Client: The target is a lipocalin-like domain-containing protein from Mucilaginibacter: MKTILKIILLPISLWTACTSNKTTGFTPGTYVNHAESTYSVADDTLKISADYQITRRTTYHRTNGQPKHLTKHFTGVWDENKQVLTLTQTGTVLLFRPAEKTLLLGNSIYRKIN

The starting antibody Fv, numbered sequentially along each chain, is: VH: QVHLVQSGAEVKEPGSSVTVSCKASGGLVLLFQISWVRQAPGQGLEWMGGITLITGKTTSAQRFQGRVTFTADESTTTVYMDLSSLRSDDTAVYYCARLGLIVDPHHPFSDSYVLDSWGQGTLVTVSS VL: EIVMTQSPATLSLSSGERATLSCRASRSIEEYLAWYQQKPGQAPRLLIYDASRRATGFSARFAGSGSGTEFTLTISSLQSEDSAIYYCQQNYENLLITFGQGTKVEIK

In silico complex, binder last:
Amino acid sequence: MKTILKIILLPISLWTACTSNKTTGFTPGTYVNHAESTYSVADDTLKISADYQITRRTTYHRTNGQPKHLTKHFTGVWDENKQVLTLTQTGTVLLFRPAEKTLLLGNSIYRKIN
Amino acid sequence: QVHLVQSGAEVKEPGSSVTVSCKASGGLVLLFQISWVRQAPGQGLEWMGGITLITGKTTSAQRFQGRVTFTADESTTTVYMDLSSLRSDDTAVYYCARLGLIVDPHHPFSDSYVLDSWGQGTLVTVSS
Amino acid sequence: EIVMTQSPATLSLSSGERATLSCRASRSIEEYLAWYQQKPGQAPRLLIYDASRRATGFSARFAGSGSGTEFTLTISSLQSEDSAIYYCQQNYENLLITFGQGTKVEIK
Repeated sequence: MKTILKIILLPISLWTACTSNKTTGFTPGTYVNHAESTYSVADDTLKISADYQITRRTTYHRTNGQPKHLTKHFTGVWDENKQVLTLTQTGTVLLFRPAEKTLLLGNSIYRKIN
Repeated sequence: QVHLVQSGAEVKEPGSSVTVSCKASGGLVLLFQISWVRQAPGQGLEWMGGITLITGKTTSAQRFQGRVTFTADESTTTVYMDLSSLRSDDTAVYYCARLGLIVDPHHPFSDSYVLDSWGQGTLVTVSS
Repeated sequence: EIVMTQSPATLSLSSGERATLSCRASRSIEEYLAWYQQKPGQAPRLLIYDASRRATGFSARFAGSGSGTEFTLTISSLQSEDSAIYYCQQNYENLLITFGQGTKVEIK
């Protein structure tokens, strides 16, 4: 009887996180944009969690130069009908295109890699 | 390319309201704010605010809050600016413009919001 | 509110001269500064973004520089088609936009 009581004491926040992790939709995942030229290479990564937290990690360097890194963090509000995630900090809209396995940020296309 | 076409010139009485429309086409106009900027005769540019087509979210410059309303029709990609309680100093050319976000992986430390496409302008005259 | 102040109000130069336009922000806006060109009877046109990045369709004669509170637009060899009013614009935080009052560039 005491053992069953310990299982029941799981916090509500863990329960909510578990239900959020049940999302099998397209939107959570890792999206990348890679660009290179004669002079530089840039990699930009958007990691989107099941609860719509966004980590943007950008790596840039010139040919033969040292890499530079920037990480930014955002909270998103998801609209299922419109397939958009709105970043609460900036009002920026991410448009998701599941059929193409991409998202649009501004004029840039990011491809989903997982 | 983005193309913005505005409604025609208006002549209004003081105390009335005006609605200026801006039809957007091309590009990814649904994802961006359409801003409104006015210019009184011989004067500079004054940002009024705007609306994002797909979300319906608005922003307004503080001096226009309470007098300006922005609405959108997503199906026609048209936005509307309604300015109420008109005064003679509201006589101006009213522009719509797309507030674009430039994301350039080759310059990744800078995400610029710029008015990169402009409508032709709409003259609103408030008689004195 | 971030106030943008431009100088001079009017810049009258001969063809081929170097024009230097100044824009000052009331507080640091880092590099979130754009320049616009407006010719008579026309809508403004984006010229410079990110303080120094030239928009498509403008000659390399146009150069922007600066950061923080002090910014400059330079036209290295002024041509007749460069006669216009030039506005600076900030978009530093919260998508709140302000413009400078403009600098008129004219050819003698």

Consultant: All structures and binding changes here are predictions, not measurements.

Client: Heavy-chain Phe32 touches target Gly106, and heavy-chain Ile54 meets target Lys82, adding a backbone hydrogen bond. Might a variant with p.Phe32His and p.Ile54Trp be expected to bind more poorly?

Consultant: Yes, poorer binding is expected. No reliable pose emerges, so contacts cannot explain it. The starting design remains the reference, the one to beat.

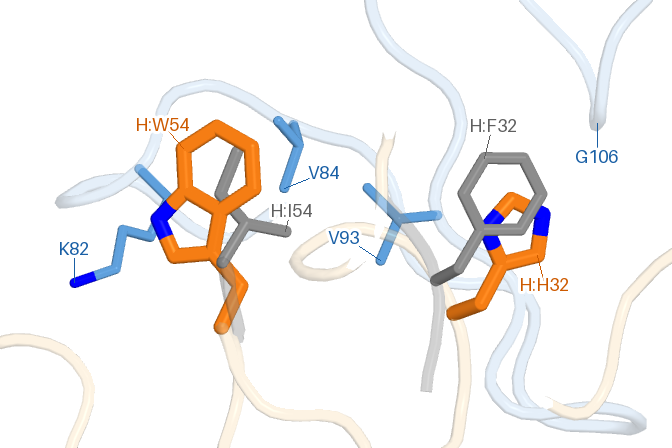
Heavy-chain p.Phe32His and p.Ile54Trp, old side chains gray and new orange, with target Lys82, Val84, Val93 and Gly106 in blue. Only one of the repeated predictions is pictured each time, with dashes for its possible hydrogen bonds; the description keeps to bonds found in a majority of the models.

Client: Heavy-chain Leu31 rests against target Leu95. Is predicted binding lower or higher after heavy-chain p.Leu31Val with p.Ile54Trp?

Consultant: Far lower, again without a trustworthy pose. Both variants share bulky tryptophan, which may fit badly beside target Lys82, but neither isolates it.

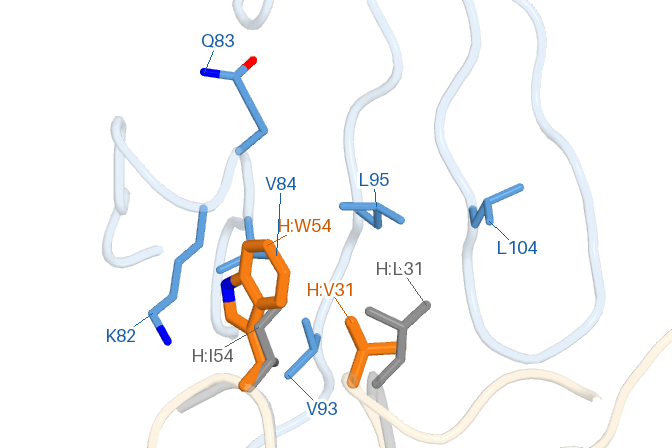
Heavy-chain p.Leu31Val and p.Ile54Trp, overlaid on the reference pose, near target Lys82 and Leu95.

Client: Heavy-chain Tyr113 hydrogen-bonds to target Thr92. Is modelled binding better after p.Tyr113Phe, or not?

Consultant: Not better; essentially unchanged, so tyrosine stays. Phenylalanine lies against target Thr90 and Thr92, suggesting the hydroxyl is dispensable.

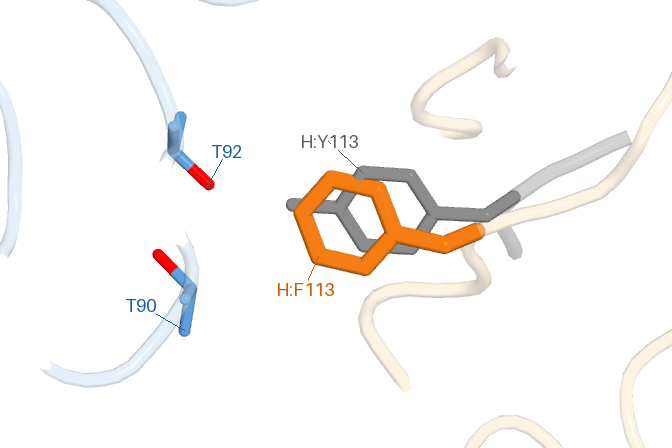
Heavy-chain p.Tyr113Phe beside target Thr90 and Thr92.

Client: Does heavy-chain p.Tyr113Trp, replacing that same hydrogen-bonding tyrosine, outperform the reference at binding?

Consultant: Yes, it is predicted to, and becomes the reference. Tryptophan contacts target Thr92, perhaps covering it better with its larger ring. The pose shifts: heavy-chain Asp111 gains a salt bridge to target Lys72, while heavy-chain Ile54 and Val103 lose backbone hydrogen bonds.

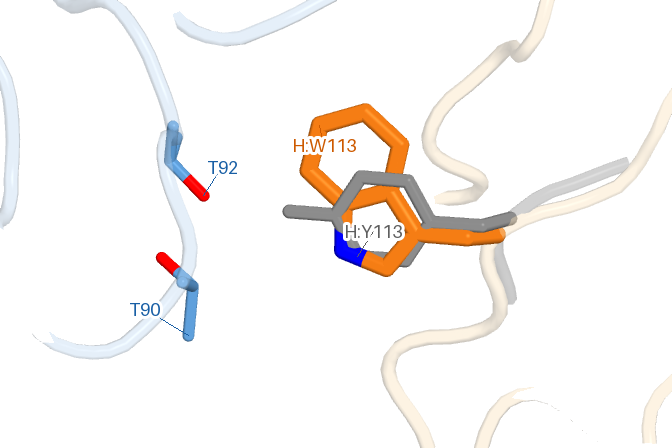
Heavy-chain p.Tyr113Trp beside target Thr90 and Thr92.

Client: Heavy-chain Lys57 has no stable target contact. Is the antibody a worse binder after p.Lys57Phe?

Consultant: No, it is computed to bind better, and the mutation is kept. The ring settles against target Gly91, where the lack of a side chain plausibly lets it approach the backbone. In the shifted pose, heavy-chain Ile54 regains its hydrogen bond, while heavy-chain Asp111 loses its bridge to target Arg56.

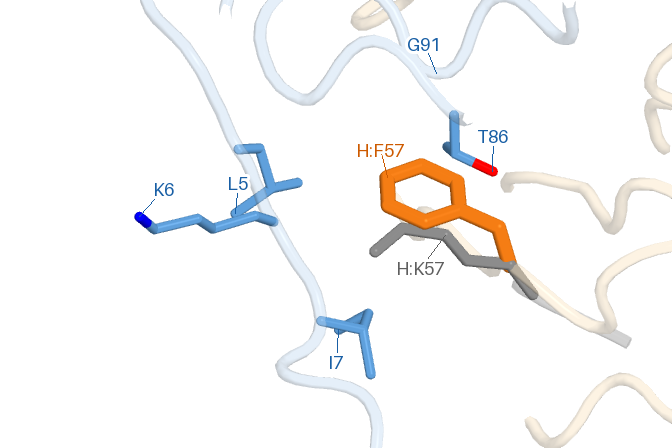
Heavy-chain p.Lys57Phe near target Thr86 and Gly91.

Client: Heavy-chain p.Phe57Arg replaces that ring on target Gly91. Relative to the reference, is this variant tighter or looser?

Consultant: Looser, by prediction. Arginine touches target Thr86 instead, and the pose moves. As with lysine, a flexible, charged side chain seems to suit this patch less well.

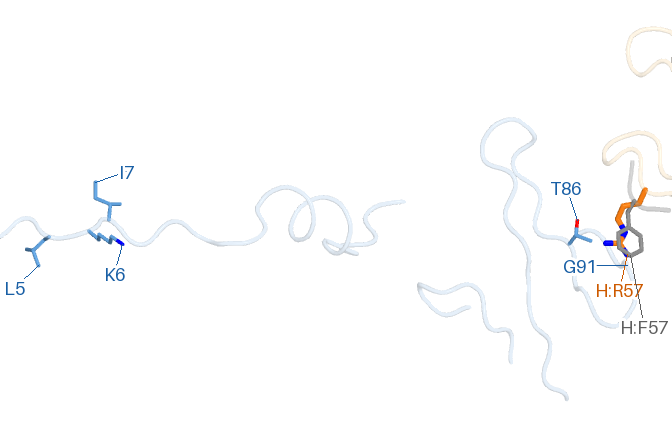
Heavy-chain p.Phe57Arg near target Thr86 and Gly91.

Client: Heavy-chain Phe57 covers target Gly91, and heavy-chain Pro108 meets target Ala42 and Tyr60. Might p.Phe57Val with p.Pro108Ser be expected to weaken binding?

Consultant: Yes, weaker binding is expected. The pose changes, with valine finding no lasting contact and serine touching target Ala35. Either valine's short reach or losing proline's rigidity could be responsible.

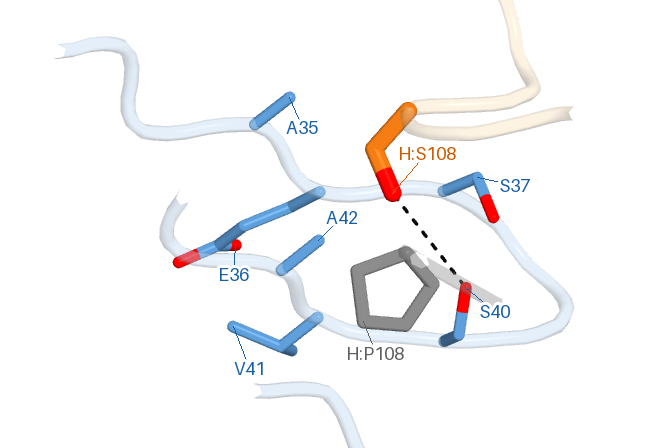
Heavy-chain p.Pro108Ser, with the reference overlaid on the new pose, near target Ala35 and Ala42.

Client: Back to heavy-chain Phe32, against target Gly106: is computed binding lower or higher after p.Phe32His alone?

Consultant: Lower. Histidine still touches target Gly106, so the contacts offer no explanation. Its smaller, more polar ring may bury less favorably.

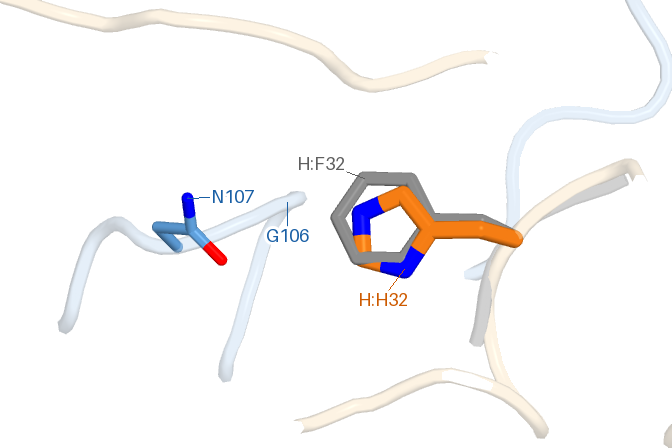
Heavy-chain p.Phe32His beside target Gly106 and Asn107.

Client: Heavy-chain Phe109 contacts target Thr58 and Leu70, while heavy-chain Phe57 covers target Gly91. Is binding better after p.Phe57Leu with p.Phe109Leu, or not?

Consultant: Not; it is predicted to be worse. Heavy-chain Leu57 has no consistent partner, and Leu109 keeps only target Leu70. Hydrophobicity alone apparently cannot replace both broad rings, though their separate contributions are unknown.

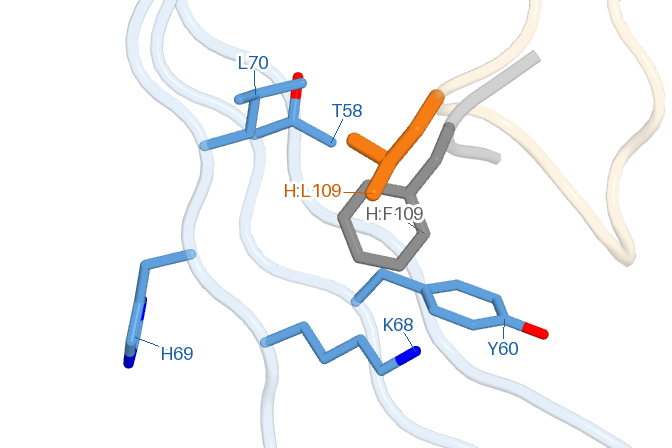
Heavy-chain p.Phe109Leu among target Thr58, Tyr60 and Leu70.

Client: Heavy-chain Leu31 touches target Leu95 and Leu104; light-chain Tyr32 hydrogen-bonds to target Lys72. Does heavy-chain p.Leu31Ile with light-chain p.Tyr32Leu outperform the reference?

Consultant: No, they are predicted to bind alike, so the reference stands. The pose shifts, isoleucine meets target Val93 and Leu95, and the light-chain leucine disengages. Heavy-chain Val103 gains contacts with target Leu105 and Ser108, so gains and losses may cancel.

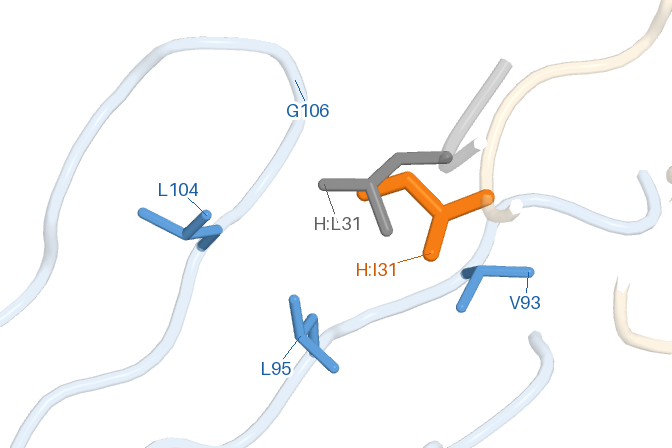
Heavy-chain p.Leu31Ile near target Val93, Leu95 and Leu104.

Client: Heavy-chain Thr58 lacks a regular target partner, and heavy-chain Pro108 meets target Ala42 and Tyr60. Is the antibody a worse binder after p.Thr58Ile with p.Pro108Thr?

Consultant: Yes, modelled binding is worse. Isoleucine also finds no partner. The new threonine keeps target Tyr60 and forms a backbone hydrogen bond to Ser40, but loses Ala42. Proline may help shape this loop, though neither of its replacements is isolated.

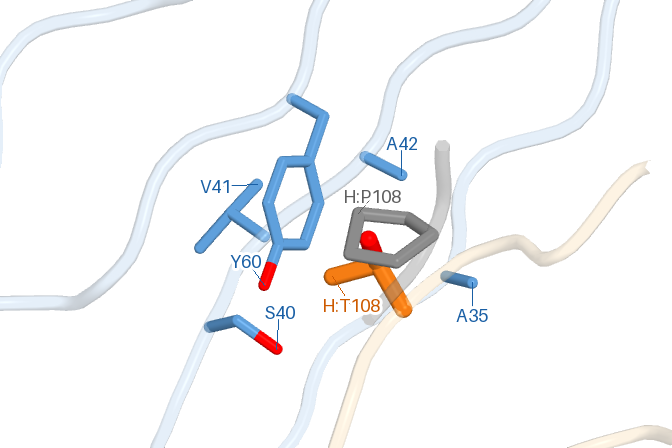
Heavy-chain p.Pro108Thr, with the reference overlaid on the new pose, near target Ser40, Ala42 and Tyr60.

Client: Heavy-chain His106 touches target Tyr39 and makes a backbone hydrogen bond to Tyr60; heavy-chain Leu31 meets target Leu95 and Leu104. Is predicted binding lower or higher after p.Leu31Ile with p.His106Leu?

Consultant: Higher, and both carry forward. In a shifted pose, leucine nestles among target Ala35, Glu36, Ser40 and Val41, while isoleucine meets target Val93 and Leu95. Heavy-chain Val103 regains its backbone hydrogen bond to target Ser108. Leucine may suit the nonpolar parts of those strands, but neither mutation appears alone.

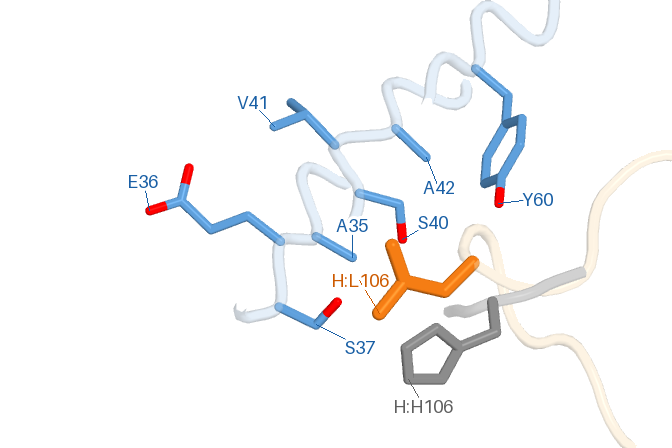
Heavy-chain p.His106Leu among target Ala35, Glu36, Ser40 and Val41.

Client: Neither heavy-chain Leu53 nor Gly100 holds a target contact. Is a variant with p.Leu53Ile and p.Gly100Leu tighter or looser than the reference?

Consultant: Tighter, as modelled, making it the new reference. Isoleucine stays unengaged, leucine just grazes target Asn107, and heavy-chain Phe57 gains target Thr90. Direct contacts explain little; the pair may help support the binding loops.

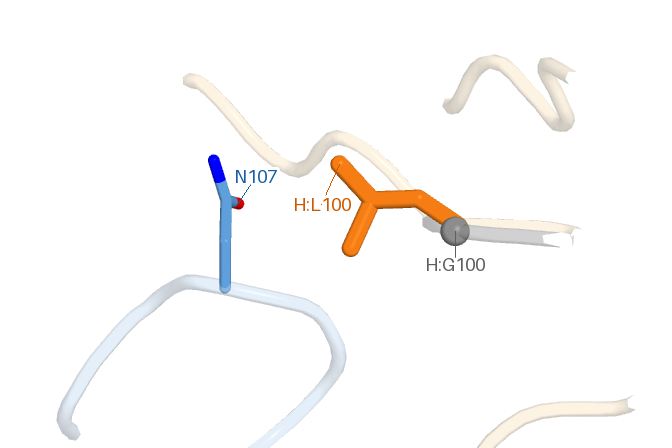
Heavy-chain p.Gly100Leu beside target Asn107.

Client: Heavy-chain Val103 presses against target Leu105 and Ser108, with backbone hydrogen bonds to Asn107 and Ser108. Might p.Val103Ala be expected to bind more poorly?

Consultant: Yes, poorer binding is expected. Alanine keeps the hydrogen bonds and target Leu105 but loses the packing against Ser108. Heavy-chain Pro105 and Phe109 also shed contacts, suggesting valine's branches help seat the whole loop.

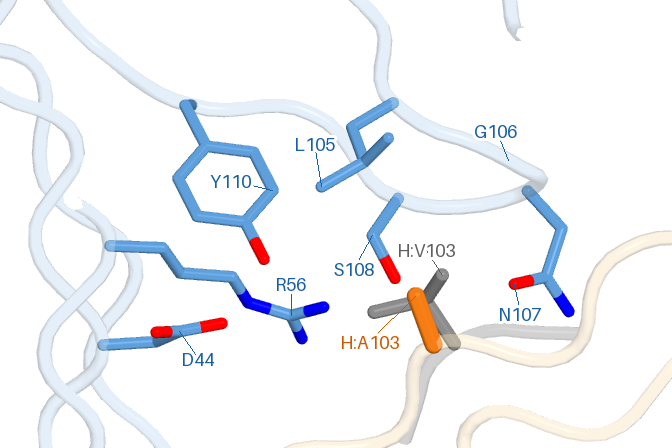
Heavy-chain p.Val103Ala near target Leu105, Asn107 and Ser108.

Client: Heavy-chain Leu100 skims target Asn107; heavy-chain Leu101 bonds to it backbone to backbone and touches target Leu105 and Gly106. Is binding better after p.Leu100Ile with p.Leu101Lys, or not?

Consultant: Not; the prediction is worse. Isoleucine still skims target Asn107, and lysine keeps the backbone bond but loses the packing. A charge may be unwelcome beside target Leu105, although either mutation could contribute.

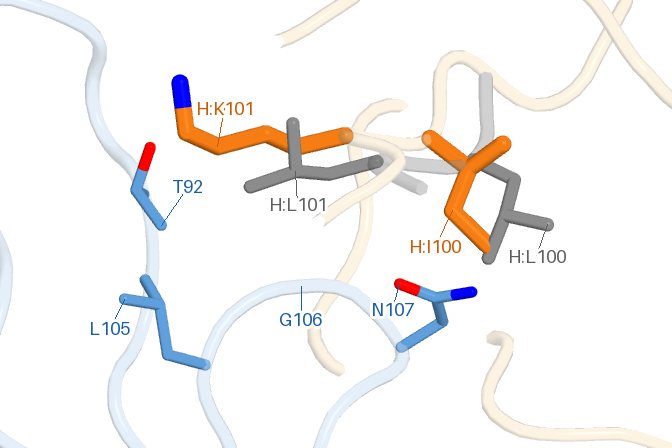
Heavy-chain p.Leu100Ile and p.Leu101Lys near target Leu105, Gly106 and Asn107.

Client: Light-chain Asn94 touches target Thr90. Does p.Asn94Val outperform the reference at binding?

Consultant: No, they are computed to perform alike, so asparagine stays. Valine makes no persistent contact, suggesting this one contributes little.

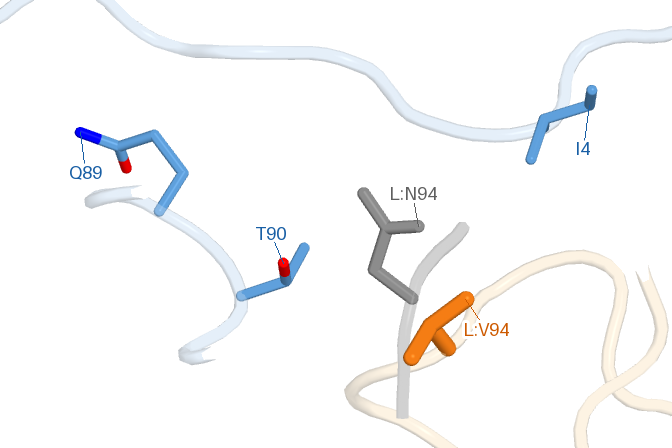
Light-chain p.Asn94Val near target Gln89 and Thr90.

Client: Which design comes out best overall?

Consultant: The one carrying heavy-chain p.Leu31Ile, p.Leu53Ile, p.Lys57Phe, p.Gly100Leu, p.His106Leu and p.Tyr113Trp. It has a confidently modelled interface and is predicted to bind far better than the start: VH: QVHLVQSGAEVKEPGSSVTVSCKASGGLVLIFQISWVRQAPGQGLEWMGGITIITGFTTSAQRFQGRVTFTADESTTTVYMDLSSLRSDDTAVYYCARLLLIVDPLHPFSDSWVLDSWGQGTLVTVSS VL: EIVMTQSPATLSLSSGERATLSCRASRSIEEYLAWYQQKPGQAPRLLIYDASRRATGFSARFAGSGSGTEFTLTISSLQSEDSAIYYCQQNYENLLITFGQGTKVEIK

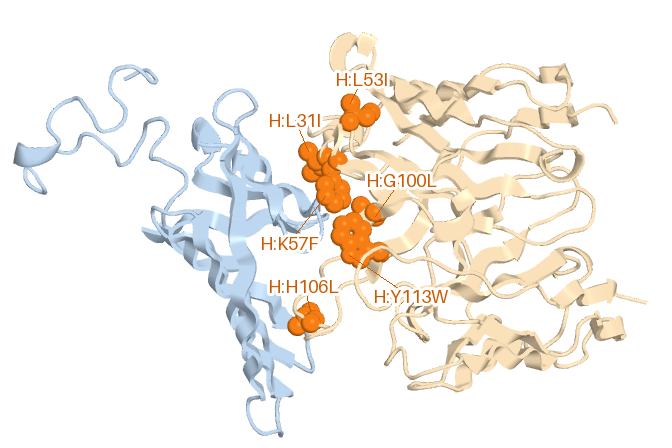
The final complex, target pale blue and antibody pale orange, with changed side chains as orange spheres.

Client: What does this target want from a binder?

Consultant: The predictions favor nonpolar packing on its strands and loops, led by the third heavy-chain binding loop. There, Leu101 and Val103 combine aliphatic side chains with backbone hydrogen bonds along target Leu105 to Ser108. Heavy-chain Pro105 and Leu106 cover target Ala35, while heavy-chain Pro108 and Phe109 meet target Tyr60 and Leu70, respectively.

They also favor heavy-chain phenylalanines at 32 and 57 against target glycines, and tryptophan at 113, although the final contacts do not explain its benefit. Acidic heavy-chain Glu74 and Asp111 pair with target Lys82 and Arg56. The light chain makes little contact.

On the heavy chain, they argue against positive charge at 57, histidine at 32 and alanine at 103. Paired mutations warn more tentatively against tryptophan at 54, lysine at 101, smaller side chains at 31, 57 or 109, and replacing Pro108.